Designing a miniprotein binder for PqqD

A binder for this site on PqqD, the coenzyme PQQ synthesis protein D of Micromonosporaceae, has to satisfy several kinds of chemistry at once. The target's strands present greasy side chains among charged ones, along with backbone groups available for hydrogen bonding, and the neighbouring helices mix polar and nonpolar surface. All structures and binding effects described here are computational predictions that experiments would have to confirm.

The target sequence: MSEQQTTHRVDRARVVWRQTGQEIVVLDTVGAVYYGLDRSGALLWELLVTGTPESELVARLVRDAPVDPAQARKDVHTFLTELRRHGLLEPV

The starting binder, 89 residues long: VIDRDELLRFIVRAEILIPLYRDARRSDDPEYVRYVIDELLEAAVELYHILRRNRGDDPPAVSEEEVRVPGGDRRVPYRVLHPRYPLPR

Predicted starting complex, target first:
Amino acid sequence: MSEQQTTHRVDRARVVWRQTGQEIVVLDTVGAVYYGLDRSGALLWELLVTGTPESELVARLVRDAPVDPAQARKDVHTFLTELRRHGLLEPV
Amino acid sequence: VIDRDELLRFIVRAEILIPLYRDARRSDDPEYVRYVIDELLEAAVELYHILRRNRGDDPPAVSEEEVRVPGGDRRVPYRVLHPRYPLPR
């Protein structure tokens, strides 16, 4: 069994984004849909721009927010699942 | 409450800019593509701030929203995707 984690990365060929304060607005240029990311979503998005495993997203959220680690893992997983469902991440 | 006039101005702008973006993608003119993308993102940032002013302090953990124009059936395809945890301001 591989112990390597999947690297998750923003699909830069499909989406464009702009930072506004500590938040981010994303445009899916294929689907013509806008997404808003608040401060926590923008924090995770920055890691996803360069490519990151899920565990790094969880660690970053736990470090910077007063959150239970088990709940952080669930919420990061949900966040990644939604990004993939909308086609905002590179295929694995 | 969402300001109807601000939302309608965004919708009119988006209805102009989205077809222009599709045309720009076909033109092989990278400066034109960049111009239209910048205009779209500027409009989207404005919309986000309109919606942000009308959100409570306790947003959902992950949400999908389509914004409806009050008193009508027009919709803006805008979604909010974020983990629900307060971060230092």

The binder lays its second helix across the target's strands, pairs its second strand with the target's backbone, and extends a loop toward the target's helices. Each step mutates the running best and is compared with it. Mutated residues always belong to the binder, and the residues they touch belong to the target.

The first step puts valine in place of Leu40 and tryptophan in place of Leu41. In the second helix, Leu40 rests on the target's Leu27, and Leu41 on Val16, Trp17 and Arg18. The variant is predicted to bind worse, and no reliable bound arrangement emerges. Shrinking one side chain while enlarging its neighbour may spoil the fit, though either could be responsible.

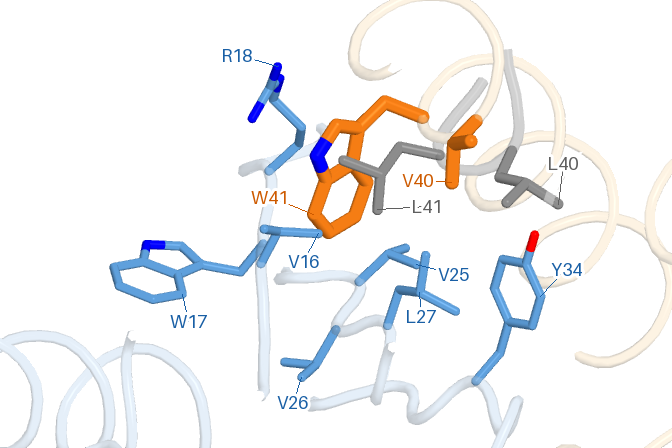
Valine at 40 and tryptophan at 41 near the target's Val16, Trp17, Arg18 and Leu27, with old side chains gray, new ones orange and target residues blue. Here and below, any dashes link polar atoms that lie close in one sampled model; a bond that most other predictions lack is treated as absent in the text.

Next comes phenylalanine in place of Leu40 alone, changing the partner of the target's Leu27. Computed binding goes down, again without a trustworthy placement. Phenylalanine is also hydrophobic, so the likely problem is the size or shape of its rigid ring.

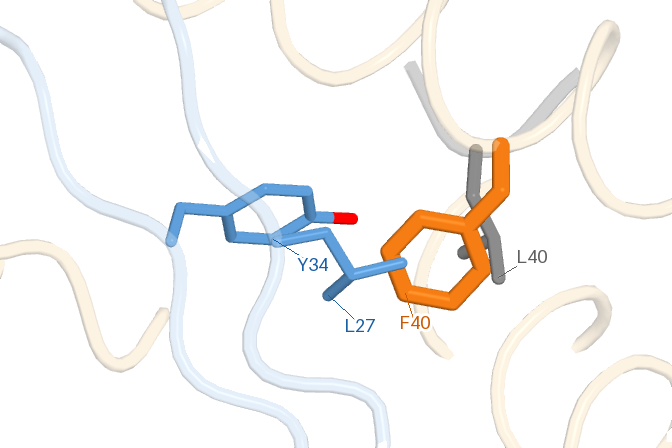
Phenylalanine in place of Leu40, with the target's Leu27 and Tyr34.

Glutamate in place of Tyr48 is paired with tyrosine in place of Pro77. Tyr48 hydrogen-bonds to the target's Glu23 and lies against it, Val25 and Gly36, while loop residue Pro77 makes a backbone hydrogen bond with Tyr34. The pair is expected to hurt, and the docking becomes uncertain. Losing a ring and bringing a negative charge near Glu23 could explain this, but the proline mutation may contribute.

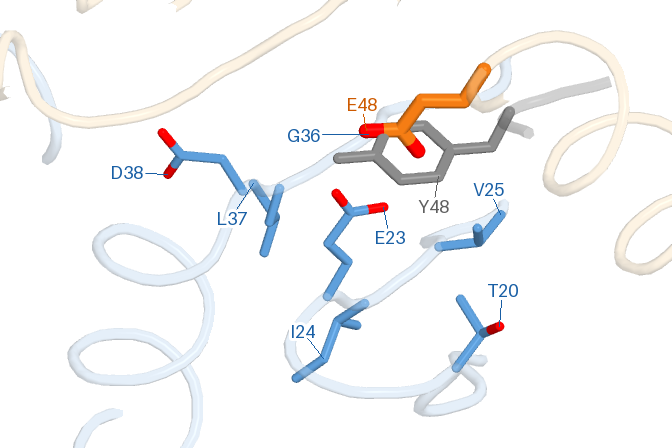
Glutamate in place of Tyr48, with the target's Glu23, Val25 and Gly36.

The next step tries asparagine in place of Arg79, a second-strand residue that pairs its backbone with the target's Tyr34 and Gly36 and touches Val33, Tyr35 and His86. This is predicted to bind worse, with no dependable model of the complex. Asparagine could make the same backbone bonds, but it is shorter and less suited to strands, which may weaken both packing and pairing.

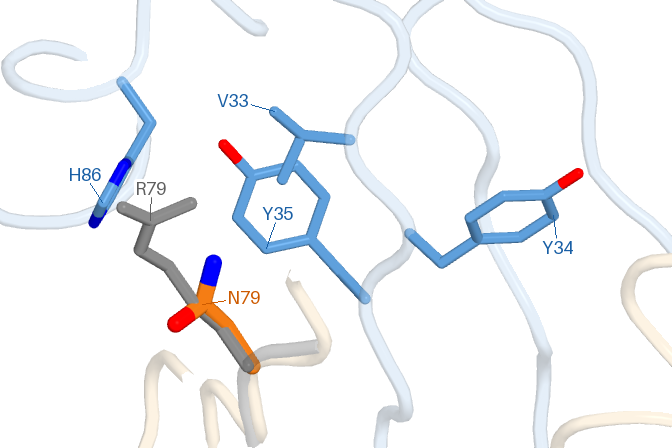
Asparagine in place of Arg79, with the target's Val33, Tyr34, Tyr35 and His86.

Isoleucine in place of Leu87 alters a loop residue that touches the target's Arg39, Ser40, Leu43, Asp64 and Ala65. Computed binding is about unchanged, and the leucine stays. Isoleucine keeps only Ser40 and Ala65, suggesting that the other contacts add little.

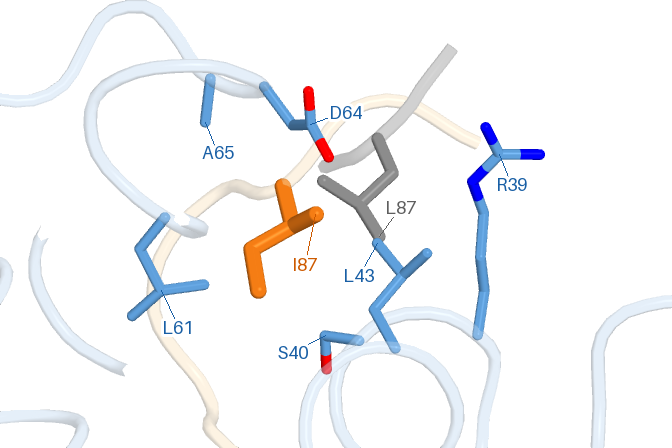
Isoleucine in place of Leu87, with the target's Arg39, Ser40, Leu43, Asp64 and Ala65.

Arginine in place of Tyr48 revisits the ring that meets the target's Glu23, Val25 and Gly36. Predicted binding falls, and the binder finds no convincing position. A positive charge might seem to suit Glu23, but neither charge tried here has done well, which points to the ring's flat packing surface as the useful feature.

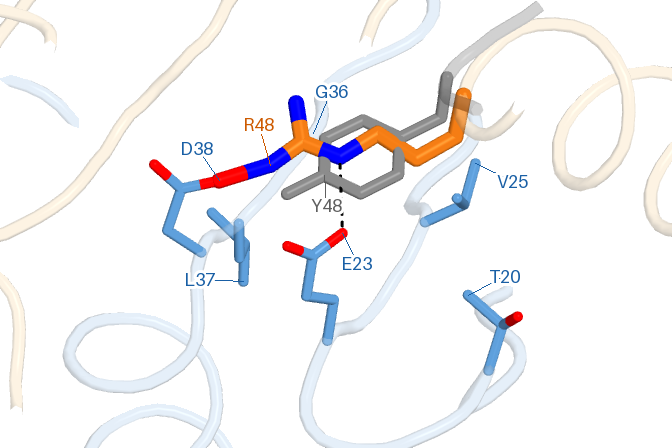
Arginine in place of Tyr48, with the target's Glu23, Val25 and Gly36.

Lysine in place of Arg22 comes with arginine in place of Leu41. Arg22, in the first helix, only grazes the target's Ala32, whereas Leu41 sits on Val16, Trp17 and Arg18. The result is predicted to bind far worse, and its placement is unreliable. The likelier culprit is a positive charge on a greasy patch beside the target's Arg18, although the mutations are not separated.

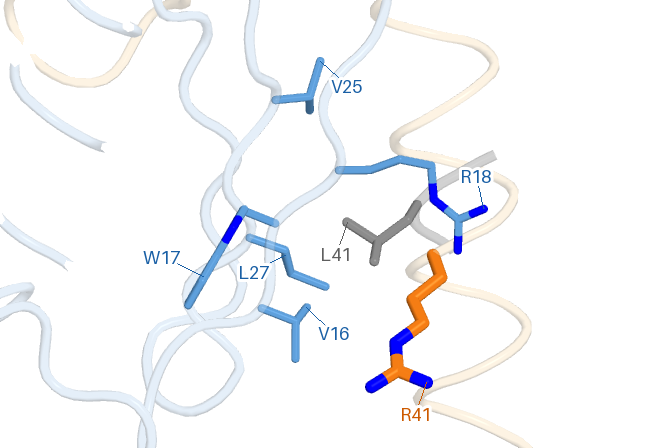
Arginine in place of Leu41, with the target's Val16, Trp17 and Arg18.

Another step combines lysine in place of Glu64 with glutamate in place of Tyr85. Glu64, in the first strand, forms a salt bridge with the target's Arg85 and a hydrogen bond with His86, but lies near the like-charged Glu82. Tyr85, in the loop, touches Val67. Computed binding goes down, leaving no clear bound structure. Lysine could repel Arg85, and glutamate gives up a ring near the target's acidic Asp75, so either may be at fault.

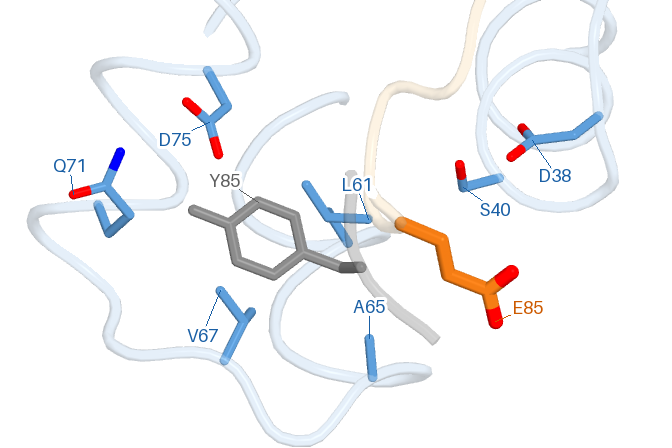
Glutamate in place of Tyr85, laid onto the earlier design's pose, with the target's Val67, Gln71 and Asp75.

Glutamine in place of Leu41 now changes the contact with the target's Val16, Trp17 and Arg18 by itself. It is expected to hurt, and the model cannot place the binder with confidence. Glutamine is roughly leucine's size, so its polar amide is the probable mismatch.

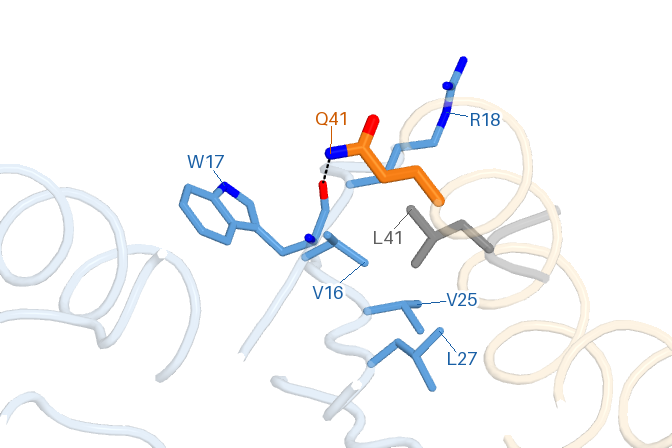
Glutamine in place of Leu41, with the target's Val16, Trp17 and Arg18.

Serine in place of Glu64 removes the charge that sits among the target's Glu82, Arg85 and His86. Predicted binding holds about level, so the starting design remains the running best. Serine hardly reaches any of them, and losing the attraction to Arg85 may be offset by relieving the repulsion from Glu82.

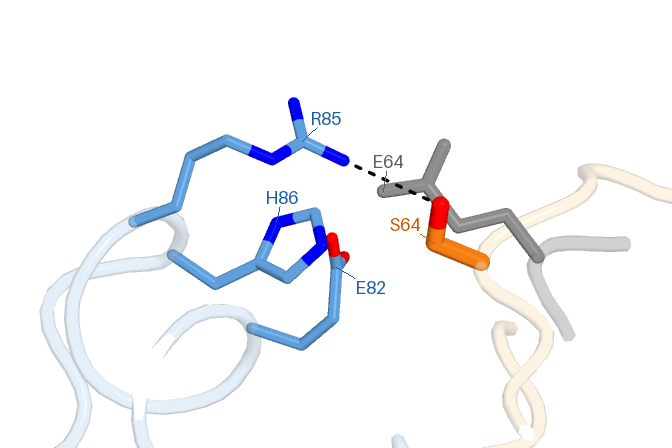
Serine in place of Glu64, with the target's Glu82, Arg85 and His86.

Methionine in place of Ile18 changes a first-helix residue with no consistent target contact. The variant is predicted to bind better and becomes the running best. Methionine reaches the target's Ala32, and the binder's Pro77 picks up Val33. The longer, flexible side chain probably spans a gap that isoleucine cannot.

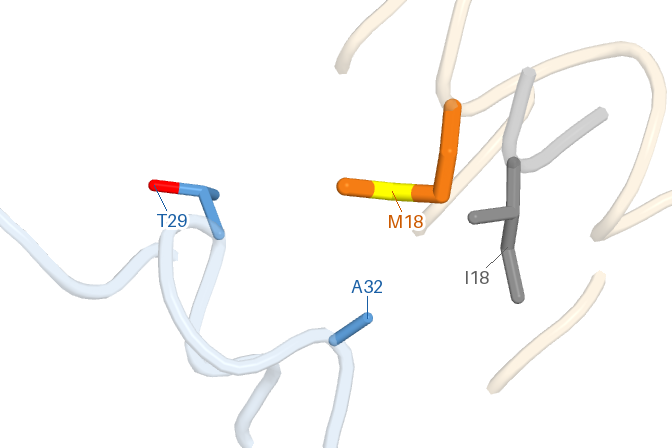
Methionine in place of Ile18, with the target's Thr29 and Ala32.

In the second helix, aspartate in place of Glu42 accompanies glycine in place of Ala44. Glu42 only brushes the target's Arg18, and Ala44 rests on Tyr34. Computed binding goes up, and both mutations are carried forward. Asp42 forms a salt bridge with Arg18, while Gly44 scarcely touches Val25 and Tyr34. The binder's Leu40 gains a backbone hydrogen bond to Tyr34, though some packing elsewhere is lost. The salt bridge may help, or glycine may let the helix settle closer, but neither is tested alone.

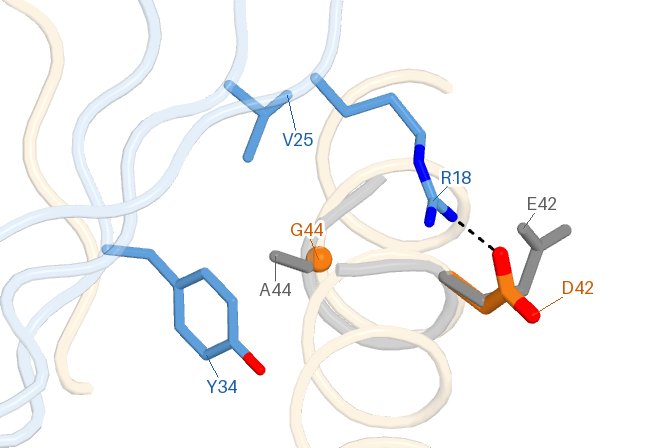
Aspartate at 42 and glycine at 44, with the target's Arg18, Val25 and Tyr34.

Alanine in place of Pro83 is tried with leucine in place of Tyr85. Pro83, in the second strand, touches the target's Ser40, Gly41 and Phe79. Tyr85 by now lies against Val67, Gln71 and Asp75, with a backbone hydrogen bond to Ser40. Predicted binding is much the same, and neither mutation is kept. Ala83 makes backbone hydrogen bonds with Gly36 and Asp38 but packs only against Phe79, while Leu85 meets Ser40, Leu44, Leu61 and Asp75. Gains and losses appear to cancel.

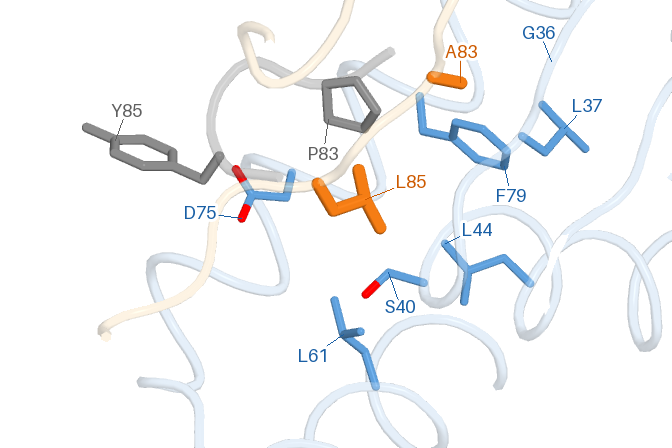
Alanine at 83 and leucine at 85, with the old binder laid onto the new pose, near the target's Ser40, Leu44, Leu61 and Phe79.

Isoleucine in place of Leu41 is joined by asparagine in place of Arg52. Leu41 covers the target's Val16, Trp17 and Arg18, and Arg52, further along that helix, forms a salt bridge with Glu23. This variant is predicted to bind worse. Ile41 trades Val16 for Val25 and Leu27, and Asn52 makes no lasting contact. The missing salt bridge, the altered packing or both could account for the drop.

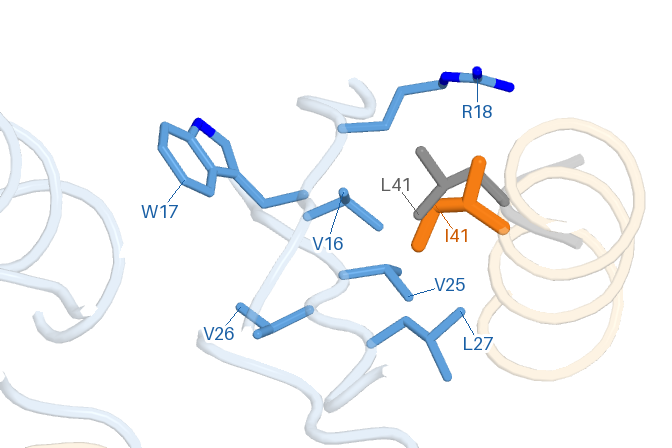
Isoleucine in place of Leu41, with the target's Val16, Trp17, Arg18, Val25 and Leu27.

Leucine in place of Pro83 changes only the residue facing the target's Ser40, Gly41 and Phe79. Computed binding goes up by a large margin, making this the running best. Leu83 keeps those contacts, adds Leu44 and forms backbone hydrogen bonds to Asp38 and Ser40. The binder's Tyr48 also gains a hydrogen bond to the backbone of Leu37. Leucine has the backbone NH that proline lacks, but so does the earlier alanine, so filling the hydrophobic space by Leu44 and Phe79 probably matters too.

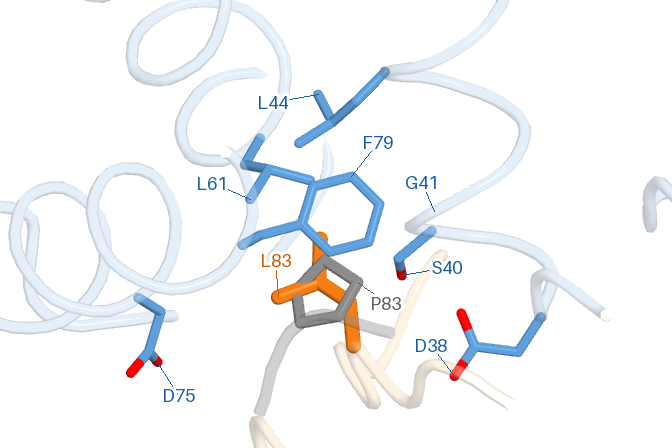
Leucine in place of Pro83, with the target's Asp38, Ser40, Gly41, Leu44 and Phe79.

Lysine in place of Val80 alters a second-strand residue that only skims the target's Gly36. The mutation is expected to hurt badly. Lysine is just as marginal a contact, and amid small shifts elsewhere the binder's Tyr48 loses its bond to Leu37. The contacts do not explain so large a fall, though valine may help hold the binder's strand in shape.

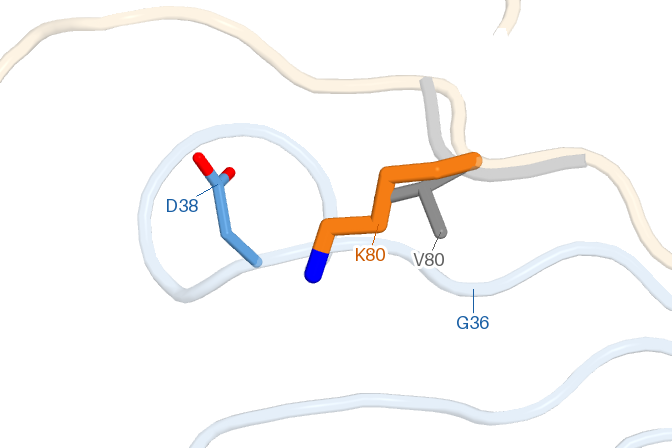
Lysine in place of Val80, with the target's Gly36 and Asp38.

Asparagine in place of Leu40 changes a residue that now both touches the target's Leu27 and bonds through its backbone to Tyr34. It is predicted to bind far worse. Asn40 keeps both interactions and adds another hydrogen bond to Tyr34, but the binder's Phe10 loses its packing there, and Tyr48 loses Thr20 and Leu37. The extra bond probably cannot repay the cost of burying an amide in greasy surroundings.

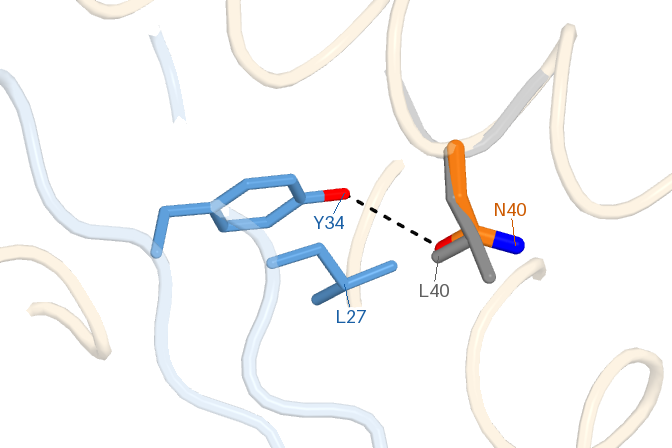
Asparagine in place of Leu40, with the target's Leu27 and Tyr34.

In the first helix, phenylalanine goes in place of both Tyr21 and Arg22. Tyr21 rests on the target's Thr29, while Arg22 now has no regular partner. Computed binding goes down. Phe21 still meets Thr29, Phe22 only grazes it, and the binder's Tyr48 loses Thr20. Trading polar groups for largely unused hydrophobic surface may be costly, but the contacts give no clear cause.

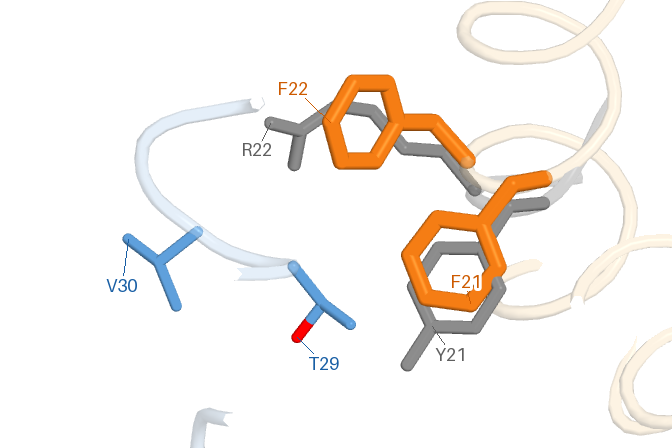
Phenylalanine at 21 and 22, with the target's Thr29 and Val30.

Leucine in place of Val45 enlarges a second-helix residue lying on the target's Arg18, Thr20 and Val25. Predicted binding stays about where it is, and valine is retained. Leucine touches the same residues, so the extra carbon seems to be tolerated without adding anything.

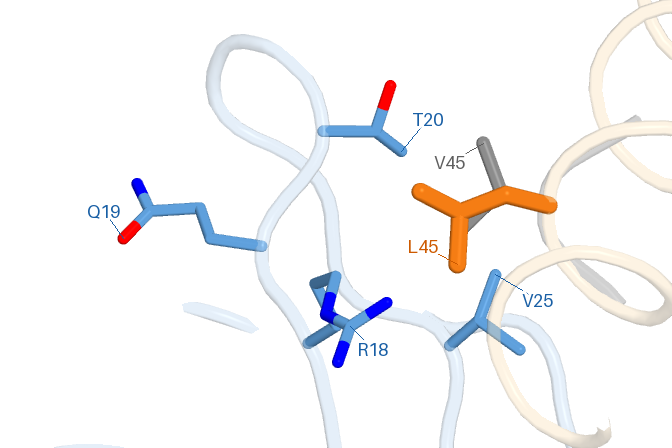
Leucine in place of Val45, with the target's Arg18, Thr20 and Val25.

The best design overall carries Met18, Asp42, Gly44 and Leu83. It is predicted to bind far better than the starting design, with a confidently modelled interface.

Its sequence: VIDRDELLRFIVRAEILMPLYRDARRSDDPEYVRYVIDELLDAGVELYHILRRNRGDDPPAVSEEEVRVPGGDRRVPYRVLHLRYPLPR

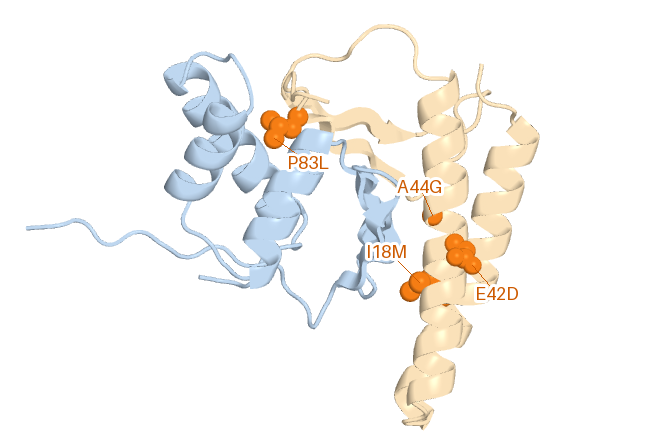
The whole final complex, with the target pale blue, the binder pale orange and the side chains that differ from the start as orange spheres.

Against this target, the predictions favor closely fitted hydrophobic side chains backed by backbone hydrogen bonds. In the binder's second helix, that means leucine at 40 and 41, facing the target's Leu27 and its Val16 to Arg18 stretch, and tyrosine at 48 over Glu23, Val25 and Gly36. Acidic residues at binder positions 38 and 42 meet the target's Arg18, and arginine at 52 meets Glu23. Aspartate at 42 is supported only together with glycine at 44.

Along the binder's second strand, the predictions favor keeping Arg79 and Val80, preserving the pairing with the target's Tyr34 and Gly36, and using leucine at 83 to reach the target's Leu44 and Phe79. Methionine at binder position 18 extends the interface to Ala32, while positions 45, 64 and 87 allow some latitude. The changes to avoid are polar or bulky aromatic side chains at 40 and 41, charged replacements at 48, asparagine at 79 and lysine at 80.